# Side-chain replacements in a minibinder for a Unionidae galectin

This site on a galectin from Unionidae mussels poses a problem of mixed chemistry. The two ends of the chain and a histidine-bearing loop present hydrophobic side chains, charges and backbone groups close together. A helical binder has to cover the nonpolar patches while leaving the polar groups with partners or access to water.

Target sequence: MSRHKKPSVPFHKHLSLHGIDNIIIKGKVLHGGDRFNIWLQRGDGSDPEHVALVFDVRFSYGSDRNLIVCNDRKGGKWGSEERNANAFPFTYGEKFKMTIELHKDEYKIKVGEHHIKEFHHRMPVHDVDTLRVDGKVELEEVKIETILD

Starting binder, 87 residues: MITARDGSSITREELRQALRALGYPLDKERDAGLTPEEFARLSAEERYRIMRPFAEAIRRLQRVLDRLADEADEDTDEVIARLLREQ

Backbone model:
């Protein structure tokens, strides 16, 4: 569990995921930005060889427009992209609250109260030791909670 | 007893129990057996089994830390470091 108020971007946080965690990101999309992204990775680099999940929010990137792309990376090789998010809930200059819920078989990603994307695990959750947020986004809060019932 | 302005509270014992169950490194005198590295290698099911008996302490810790962080305009890591230093 941890909480960071108005952290700078790029943001890096070492973490241990317990398999029943919520990662909460409150931010604001910078006007005119091309993209921002959230990374669950091994190692604190900007070009990590192992990525459990990248959640890439593309307003304008290459030929992509208003598109969310999710993928993994193993040994420096990208896996198959998933481009099938249910909506594009990000708007220039607007605040958002995003939650990445860690479930047994998948990450479930919500913006506000709306489910946006599921990403089935492609590598063990315990291999993730870093949360990174990068790109054209301003952060209000980053919070990691362990959910126990 | 650690108490936030809104009345949220946690005992020092609960604080240590919750942090240990979450795999947070405490001093070696109170070592419950697992290093942070050993904890990090456990499966999600194994971590859940360790944390489950301390669920209420963990919930109280998360609430108190949020409140104390707001009151001091600090990150949660700073609050934890301060609380451990004051024991």
């Amino acid at each position: 569990m941890s909480r960071h108020k108005k952290p700078s971007v790029p943001f890096h946080k070492h973490l241990s995921l317990h398999g029943i965690d919520n990662i909460i990101i409150k931010g604001k999309v910078l006007h005119g930005g091309d993209r921002f992204n959230i990374w669950l990775q091994r190692g604190d680099g900007s070009d990590p060889e192992h990525v459990a999940l990248v959640f890439d929010v593309r307003f304008s990137y290459g030929s992509d427009r208003n598109l969310i792309v999710c993928n993994d990376r193993k040994g420096g090789k990208w896996g198959s992209e998933e481009r099938n998010a249910n909506a594009f809930p990000f708007t220039y200059g607007e605040k958002f609250k995003m939650t990445i819920e860690l479930h047994k078989d998948e990450y479930k990603i919500k913006v506000g109260e709306h489910h946006i994307k599921e990403f089935h695990h492609r590598m063990p959750v315990h291999d993730v030791d870093t949360l990174r947020v990068d790109g054209k986004v301003e952060l209000e809060e980053v919070k990691i909670e362990t959910i126990l019932d | 007893m650690i108490t936030a302005r809104d009345g949220s509270s946690i005992t020092r014992e609960e604080l240590r129990q919750a942090l240990r169950a979450l795999g947070y490194p405490l001093d070696k005198e109170r070592d419950a057996g697992l290093t942070p590295e050993e904890f990090a290698r456990l499966s999600a099911e194994e971590r859940y089994r360790i944390m489950r008996p301390f669920a209420e302490a963990i919930r109280r810790l998360q609430r108190v830390l949020d409140r104390l962080a707001d009151e001091a305009d600090e990150d949660t890591d700073e609050v934890i470091a301060r609380l451990l230093r004051e024991q």

Each round alters the best design so far, called the template, and is compared with it. All structures and effects described here are computed predictions that have not been checked by experiment.

## The His18 loop and the N-terminal strand

Round 1 makes L22Y in binder helix 1, where Leu22 packs against target Met1 and Thr146 and forms a backbone hydrogen bond to His18. The variant scores above the starting design and becomes the template. Tyr22 keeps that bond, packs against Met1 and His18, and adds a hydrogen bond to the Met1 backbone. A ring tipped with a hydroxyl probably suits this partly polar surface.

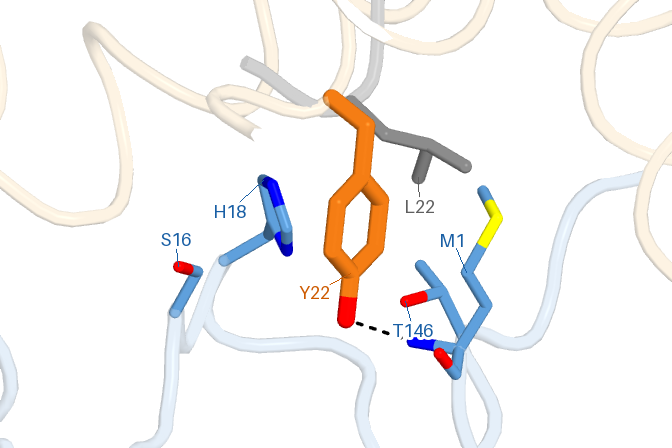
L22Y beside target Met1, Ser16, His18 and Thr146, with the old side chain gray, the new one orange and target residues blue. These views use one predicted model apiece and draw its polar contacts as dashes; the text goes by what most predictions agree on, which may be fewer bonds.

Round 2 tries D66Y/D70T in helix 4. Asp66 forms a salt bridge with target Lys143 and a backbone hydrogen bond to Arg3, while Asp70 pairs with Arg3 and Lys5. The pair scores far below the template, and no reliable complex is predicted. Removing two acids from a basic patch is a plausible cause, though their separate effects are unknown.

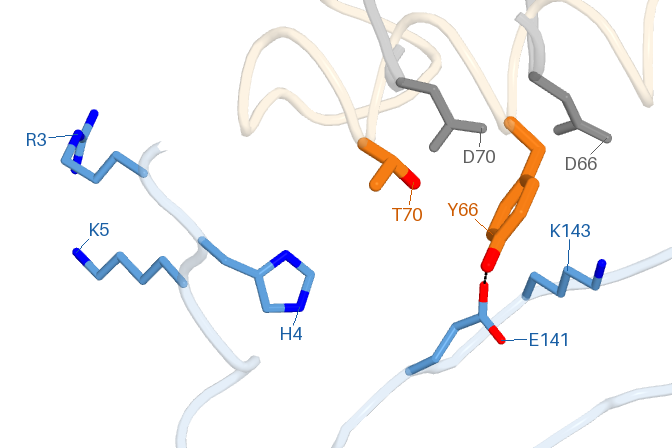
D66Y/D70T near target Arg3, Lys5 and Lys143.

Round 3 combines A44T/D66E. Ala44, in helix 3, rests on target His18 and Val125, and Asp66 pairs with Lys143. This design scores above the template, and both replacements are carried forward. Thr44 extends the packing to target Gly19 and His126, binder Arg47 gains a hydrogen bond to the His126 backbone, and Glu66 retains the salt bridge. Fuller packing with the charge preserved may explain the gain, but neither replacement can be credited alone.

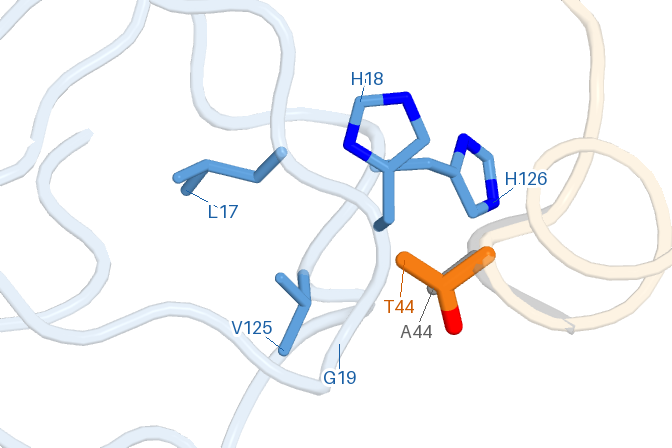
A44T among target His18, Gly19, Val125 and His126.

## Helices 3 and 4 around the C-terminal tail

Round 4 introduces E56R at a helix 4 position with no lasting target contact. It scores about level with the template, which is retained. Arg56 also finds no steady partner, which may be why reversing the charge matters little, although binder Arg59 loses a hydrogen bond to the backbone of target Asp149.

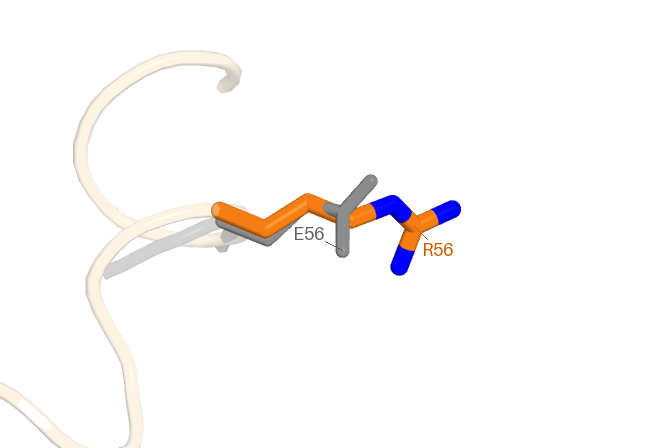
E56R, with no target residue near enough to draw.

Round 5 tests T44S/A55F. Thr44 packs against target His18, Gly19, Val125 and His126, and Ala55, in helix 4, against Leu148. The result scores far below the template. Ser44 only grazes its neighbors, and binder Arg47 loses its bond to His126. Phe55 contacts Leu148, but binder Met51 no longer does. The missing methyl group, the added ring or both could be responsible.

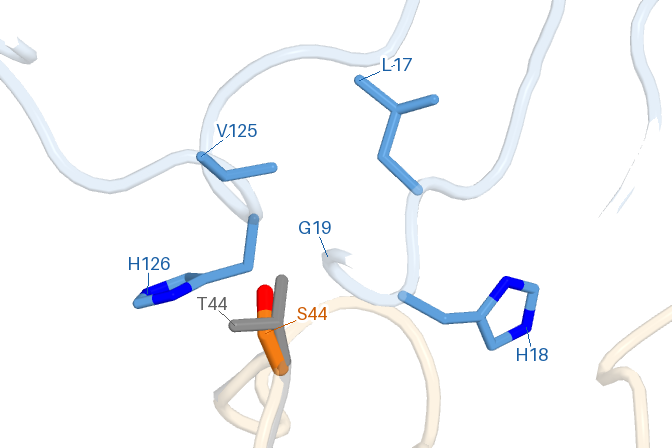
T44S beside target His18, Gly19, Val125 and His126.

In round 6, M51A shortens a helix 3 side chain that touches target His18, Thr146 and Leu148. It scores above the template and takes its place. Ala51 touches only Leu148. Binder Tyr48 shifts from target Ile20 to Leu148 and hydrogen-bonds to the Asp149 backbone, a bond Arg59 loses, while binder Pro25 reaches target His14. The smaller residue may let the surrounding surfaces settle together.

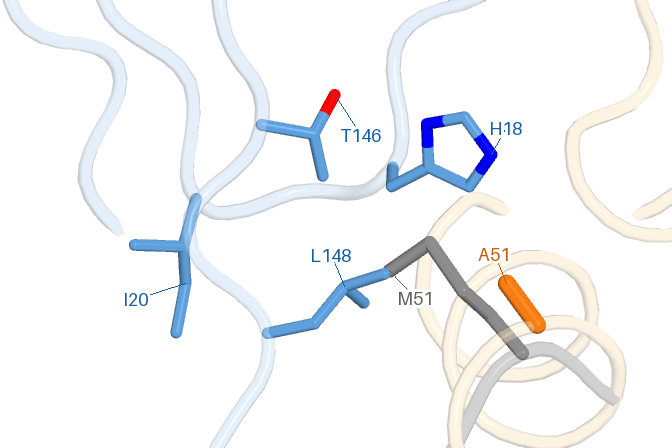
M51A with target His18, Ile20, Thr146 and Leu148.

## Contacts along the loop and the start of the target chain

Round 7 pairs R47K/D75Y. Arg47 hydrogen-bonds to the backbone of target Leu17 and His126 and packs against His18 and His126. Asp75, in a binder loop, packs and hydrogen-bonds with target His4. The variant scores far below the template and yields no dependable binding mode. Lysine may be unable to bridge two backbone sites as a guanidinium group can, but the loss of Asp75 could matter as much.

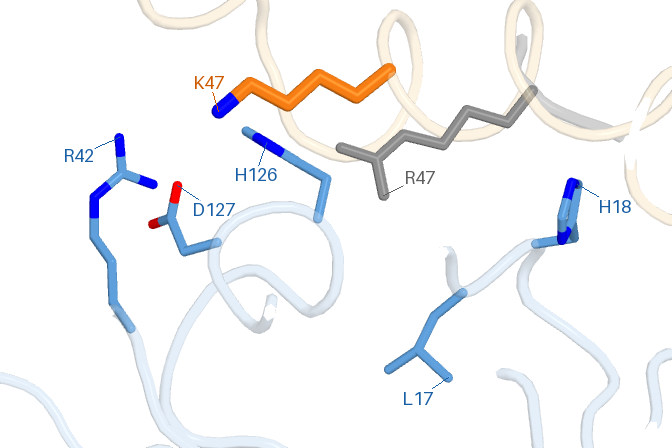
R47K, laid onto the earlier design's pose, near target Leu17, His18 and His126.

Round 8 makes I58T in helix 4, where Ile58 touches both target Met1 and Leu148. Threonine scores far below isoleucine. It still reaches both residues, but binder Tyr22 loses its hydrogen bonds to Met1 and His18 and its packing on Ser16. A smaller, polar side chain probably supports this hydrophobic cluster poorly.

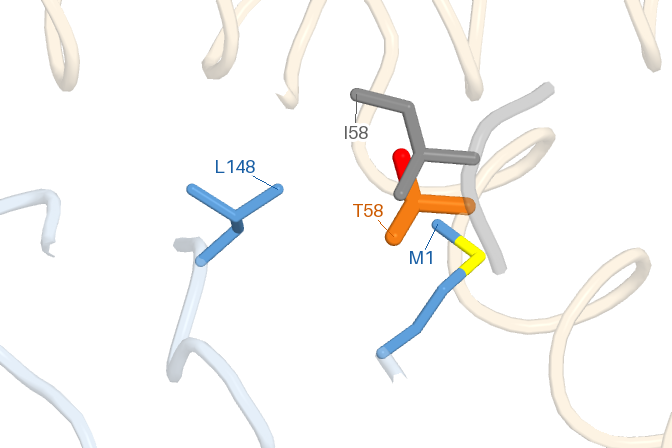
I58T with target Met1 and Leu148.

Round 9 examines Y22S. In the template, Tyr22 packs against target Met1, Ser16 and His18 and hydrogen-bonds to Thr146, His18 and the Met1 backbone. The replacement scores far below the template. Ser22 makes only glancing contact, and binder Gly23, Pro25 and Phe39 lose their contacts with target Ser16 or His14. A hydroxyl apparently needs the ring's reach and bulk to be useful here.

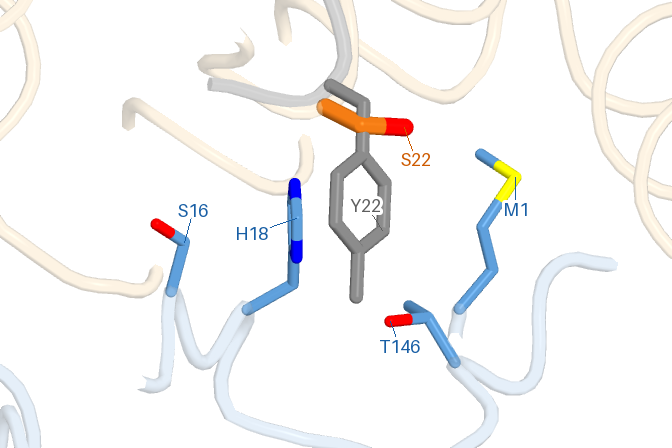
Y22S beside target Met1, Ser16, His18 and Thr146.

Round 10 applies P25Y/E66S. Pro25, in a loop, lies against target His14, while Glu66 pairs with Lys143 and now has packing and a backbone hydrogen bond with Arg3. This combination scores below the template. Tyr25 has no steady partner, and Ser66 keeps only the backbone bond. Either the lost packing or the lost salt bridge could account for the decline.

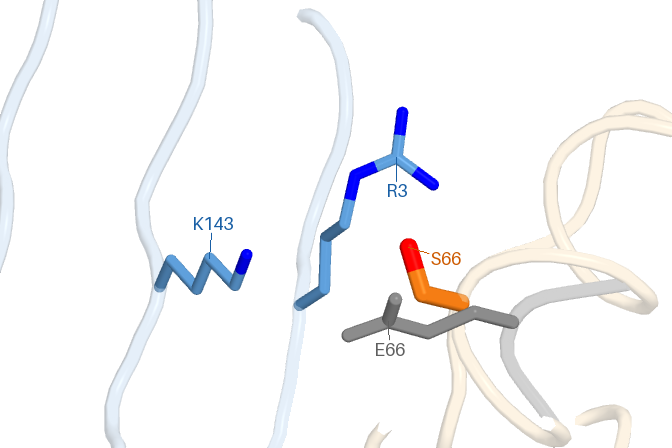
E66S near target Arg3 and Lys143.

Round 11 introduces L19P in helix 1, at a residue that only brushes target Met1. It scores far below the template, with no trustworthy placement of the binder. So slight a contact does not explain this. Proline lacks a backbone NH and probably disrupts the helix carrying Tyr22.

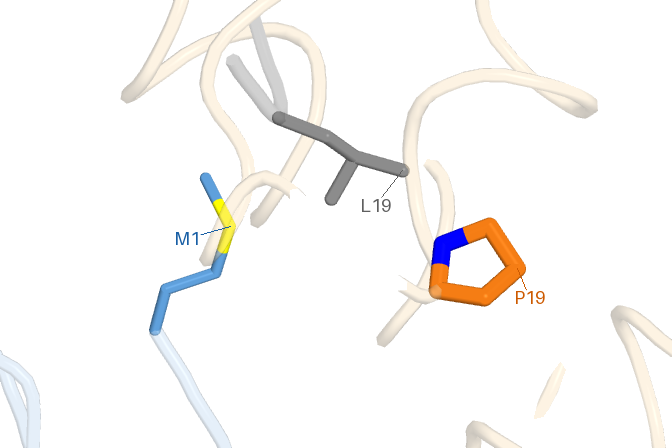
L19P, laid onto the earlier design's pose, near target Met1.

## Helices 2 and 3 and their neighbors

Round 12 makes R41N in helix 2, where Arg41 has no persistent target contact. The two designs score about the same, and the template is kept. Asn41 is equally unengaged, consistent with a position outside the interface.

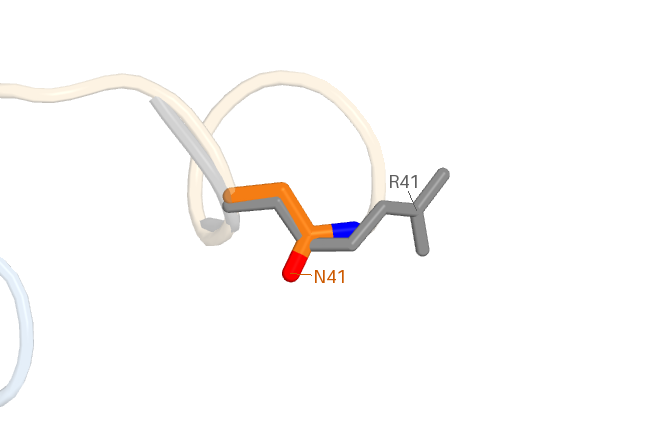
R41N, with no target residue close enough to show.

Round 13 tries A51K, replacing the methyl group that meets target Leu148. Lysine scores far below the template, and the prediction gives no convincing complex. Since alanine also outscores methionine, space here appears limited, and a charge beside Leu148 may add a desolvation cost.

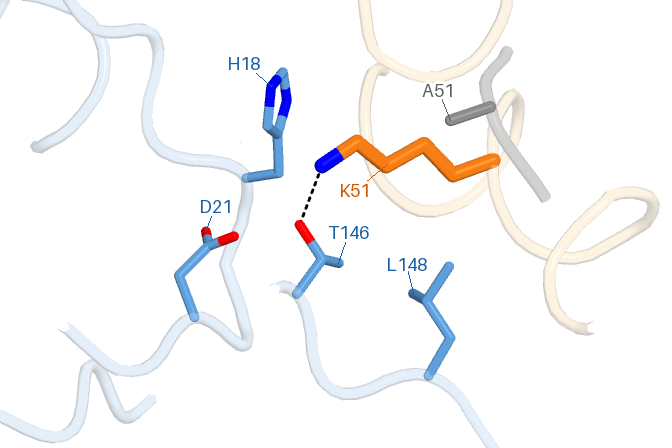
A51K with target His18, Asp21, Thr146 and Leu148.

Round 14 tests T44H at the contact with target His18, Gly19, Val125 and His126. The variant scores far below the template. His44 keeps the first three contacts but misses His126, and binder Tyr22 loses its hydrogen bond to target Thr146. The ring may fit this niche poorly enough to shift the binder.

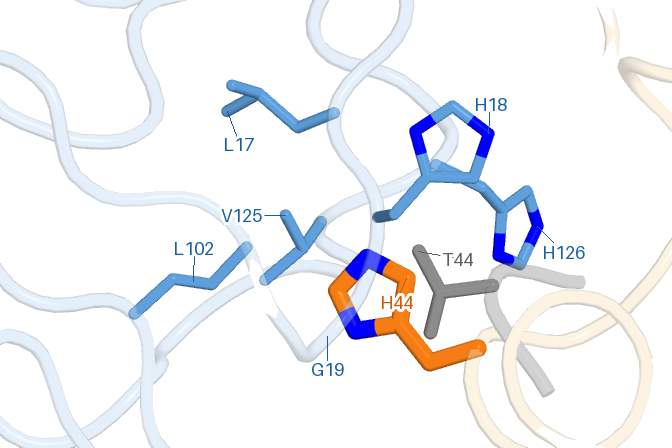
T44H among target His18, Gly19, Val125 and His126.

Round 15 combines Y48Q/D77E. Tyr48 packs against target Leu148 and hydrogen-bonds to the Asp149 backbone. Asp77, in helix 5, hydrogen-bonds to target His4 and pairs with Lys13. The pair scores on a par with the template and is not adopted. Gln48 instead packs against target His18 and Ile20 and bonds to the His18 backbone, while Glu77 keeps the salt bridge and packs on Lys13. New contacts may offset those lost.

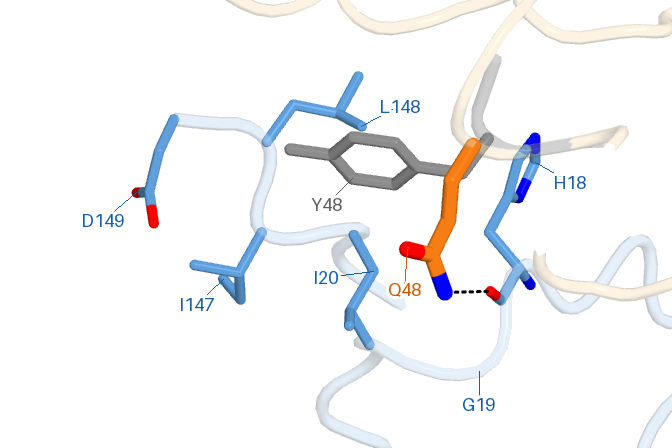
Y48Q near target His18, Ile20, Leu148 and Asp149.

In round 16, A55W enlarges another small residue touching target Leu148. It scores below the template. Trp55 maintains that contact, but binder Ala51 loses its packing on Leu148, and Tyr48 and Arg59 lose their hydrogen bonds to the tail's backbone. The indole probably displaces the tail, as the phenyl ring may in round 5.

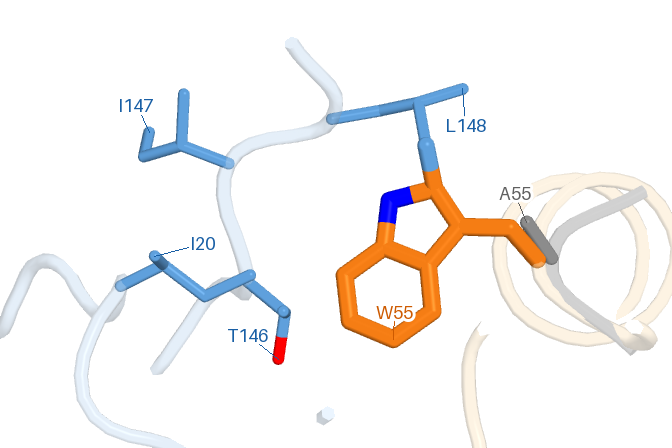
A55W with target Ile20, Thr146, Ile147 and Leu148.

Round 17 makes T44R, again where threonine meets target His18, Gly19, Val125 and His126. Arginine scores far below the template and leaves the binding mode uncertain. Together with the histidine result, this suggests that the niche has little room for large side chains.

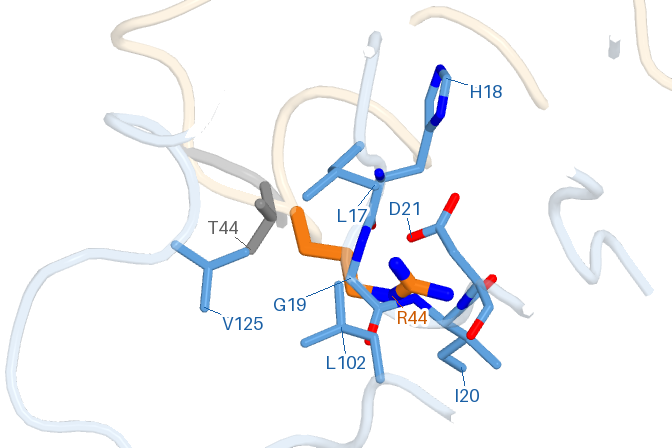
T44R, laid onto the earlier design's pose, near target His18, Gly19 and Val125.

Round 18 tests R52H/A69P. Arg52, in helix 3, lightly touches target Leu148 and Asp149, and Ala69, in helix 4, just reaches Arg3. The design scores far below the template, with no reliable predicted complex. Proline may distort the helix between Glu66 and Asp70, although a contribution from His52 cannot be excluded.

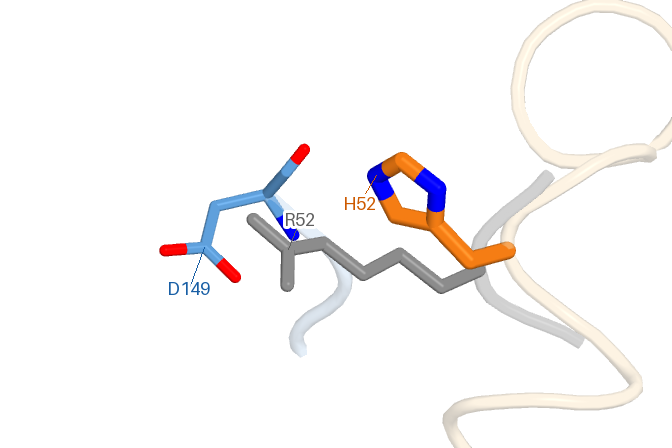
R52H, laid onto the earlier design's pose, near target Asp149.

## The interface as a whole

The best design is the template from round 6, carrying L22Y/A44T/M51A/D66E. It scores far above the starting binder, and its interface is predicted with confidence.

Final binder sequence: MITARDGSSITREELRQALRAYGYPLDKERDAGLTPEEFARLSTEERYRIARPFAEAIRRLQRVLERLADEADEDTDEVIARLLREQ

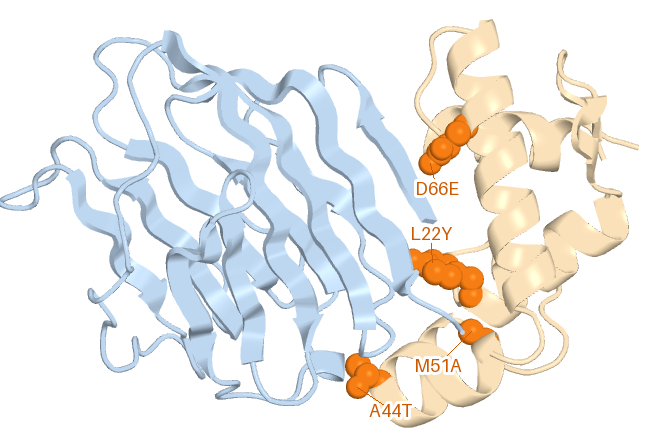
The whole final complex, with the target pale blue, the binder pale orange and side chains that differ from the start as orange spheres.

The predictions favor tyrosine at binder position 22, spanning target Met1, Ser16 and His18, and hydrophobic Ile58 between target Met1 and Leu148. Beside Leu148, they favor alanine at binder positions 51 and 55, which leaves room for the tail's backbone to hydrogen-bond with binder Tyr48 and Arg59. The niche at target His18, Gly19, Val125 and His126 appears to suit a compact residue such as Thr44.

Around this core, the favored design keeps Arg47 against the backbone of target Leu17 and His126. It also sets Glu66, Asp70, Asp75 and Asp77 against target Lys143, Arg3, Lys5, His4 and Lys13. Evidence for these polar residues comes from paired replacements, so their individual importance is uncertain. Binder positions 41 and 56 tolerate the changes tried, as do 48 and 77 together.

The predictions argue against large side chains at binder positions 44, 51 and 55, small polar ones at 22 and 58, removal of acids facing the basic patch, and proline within the interface helices.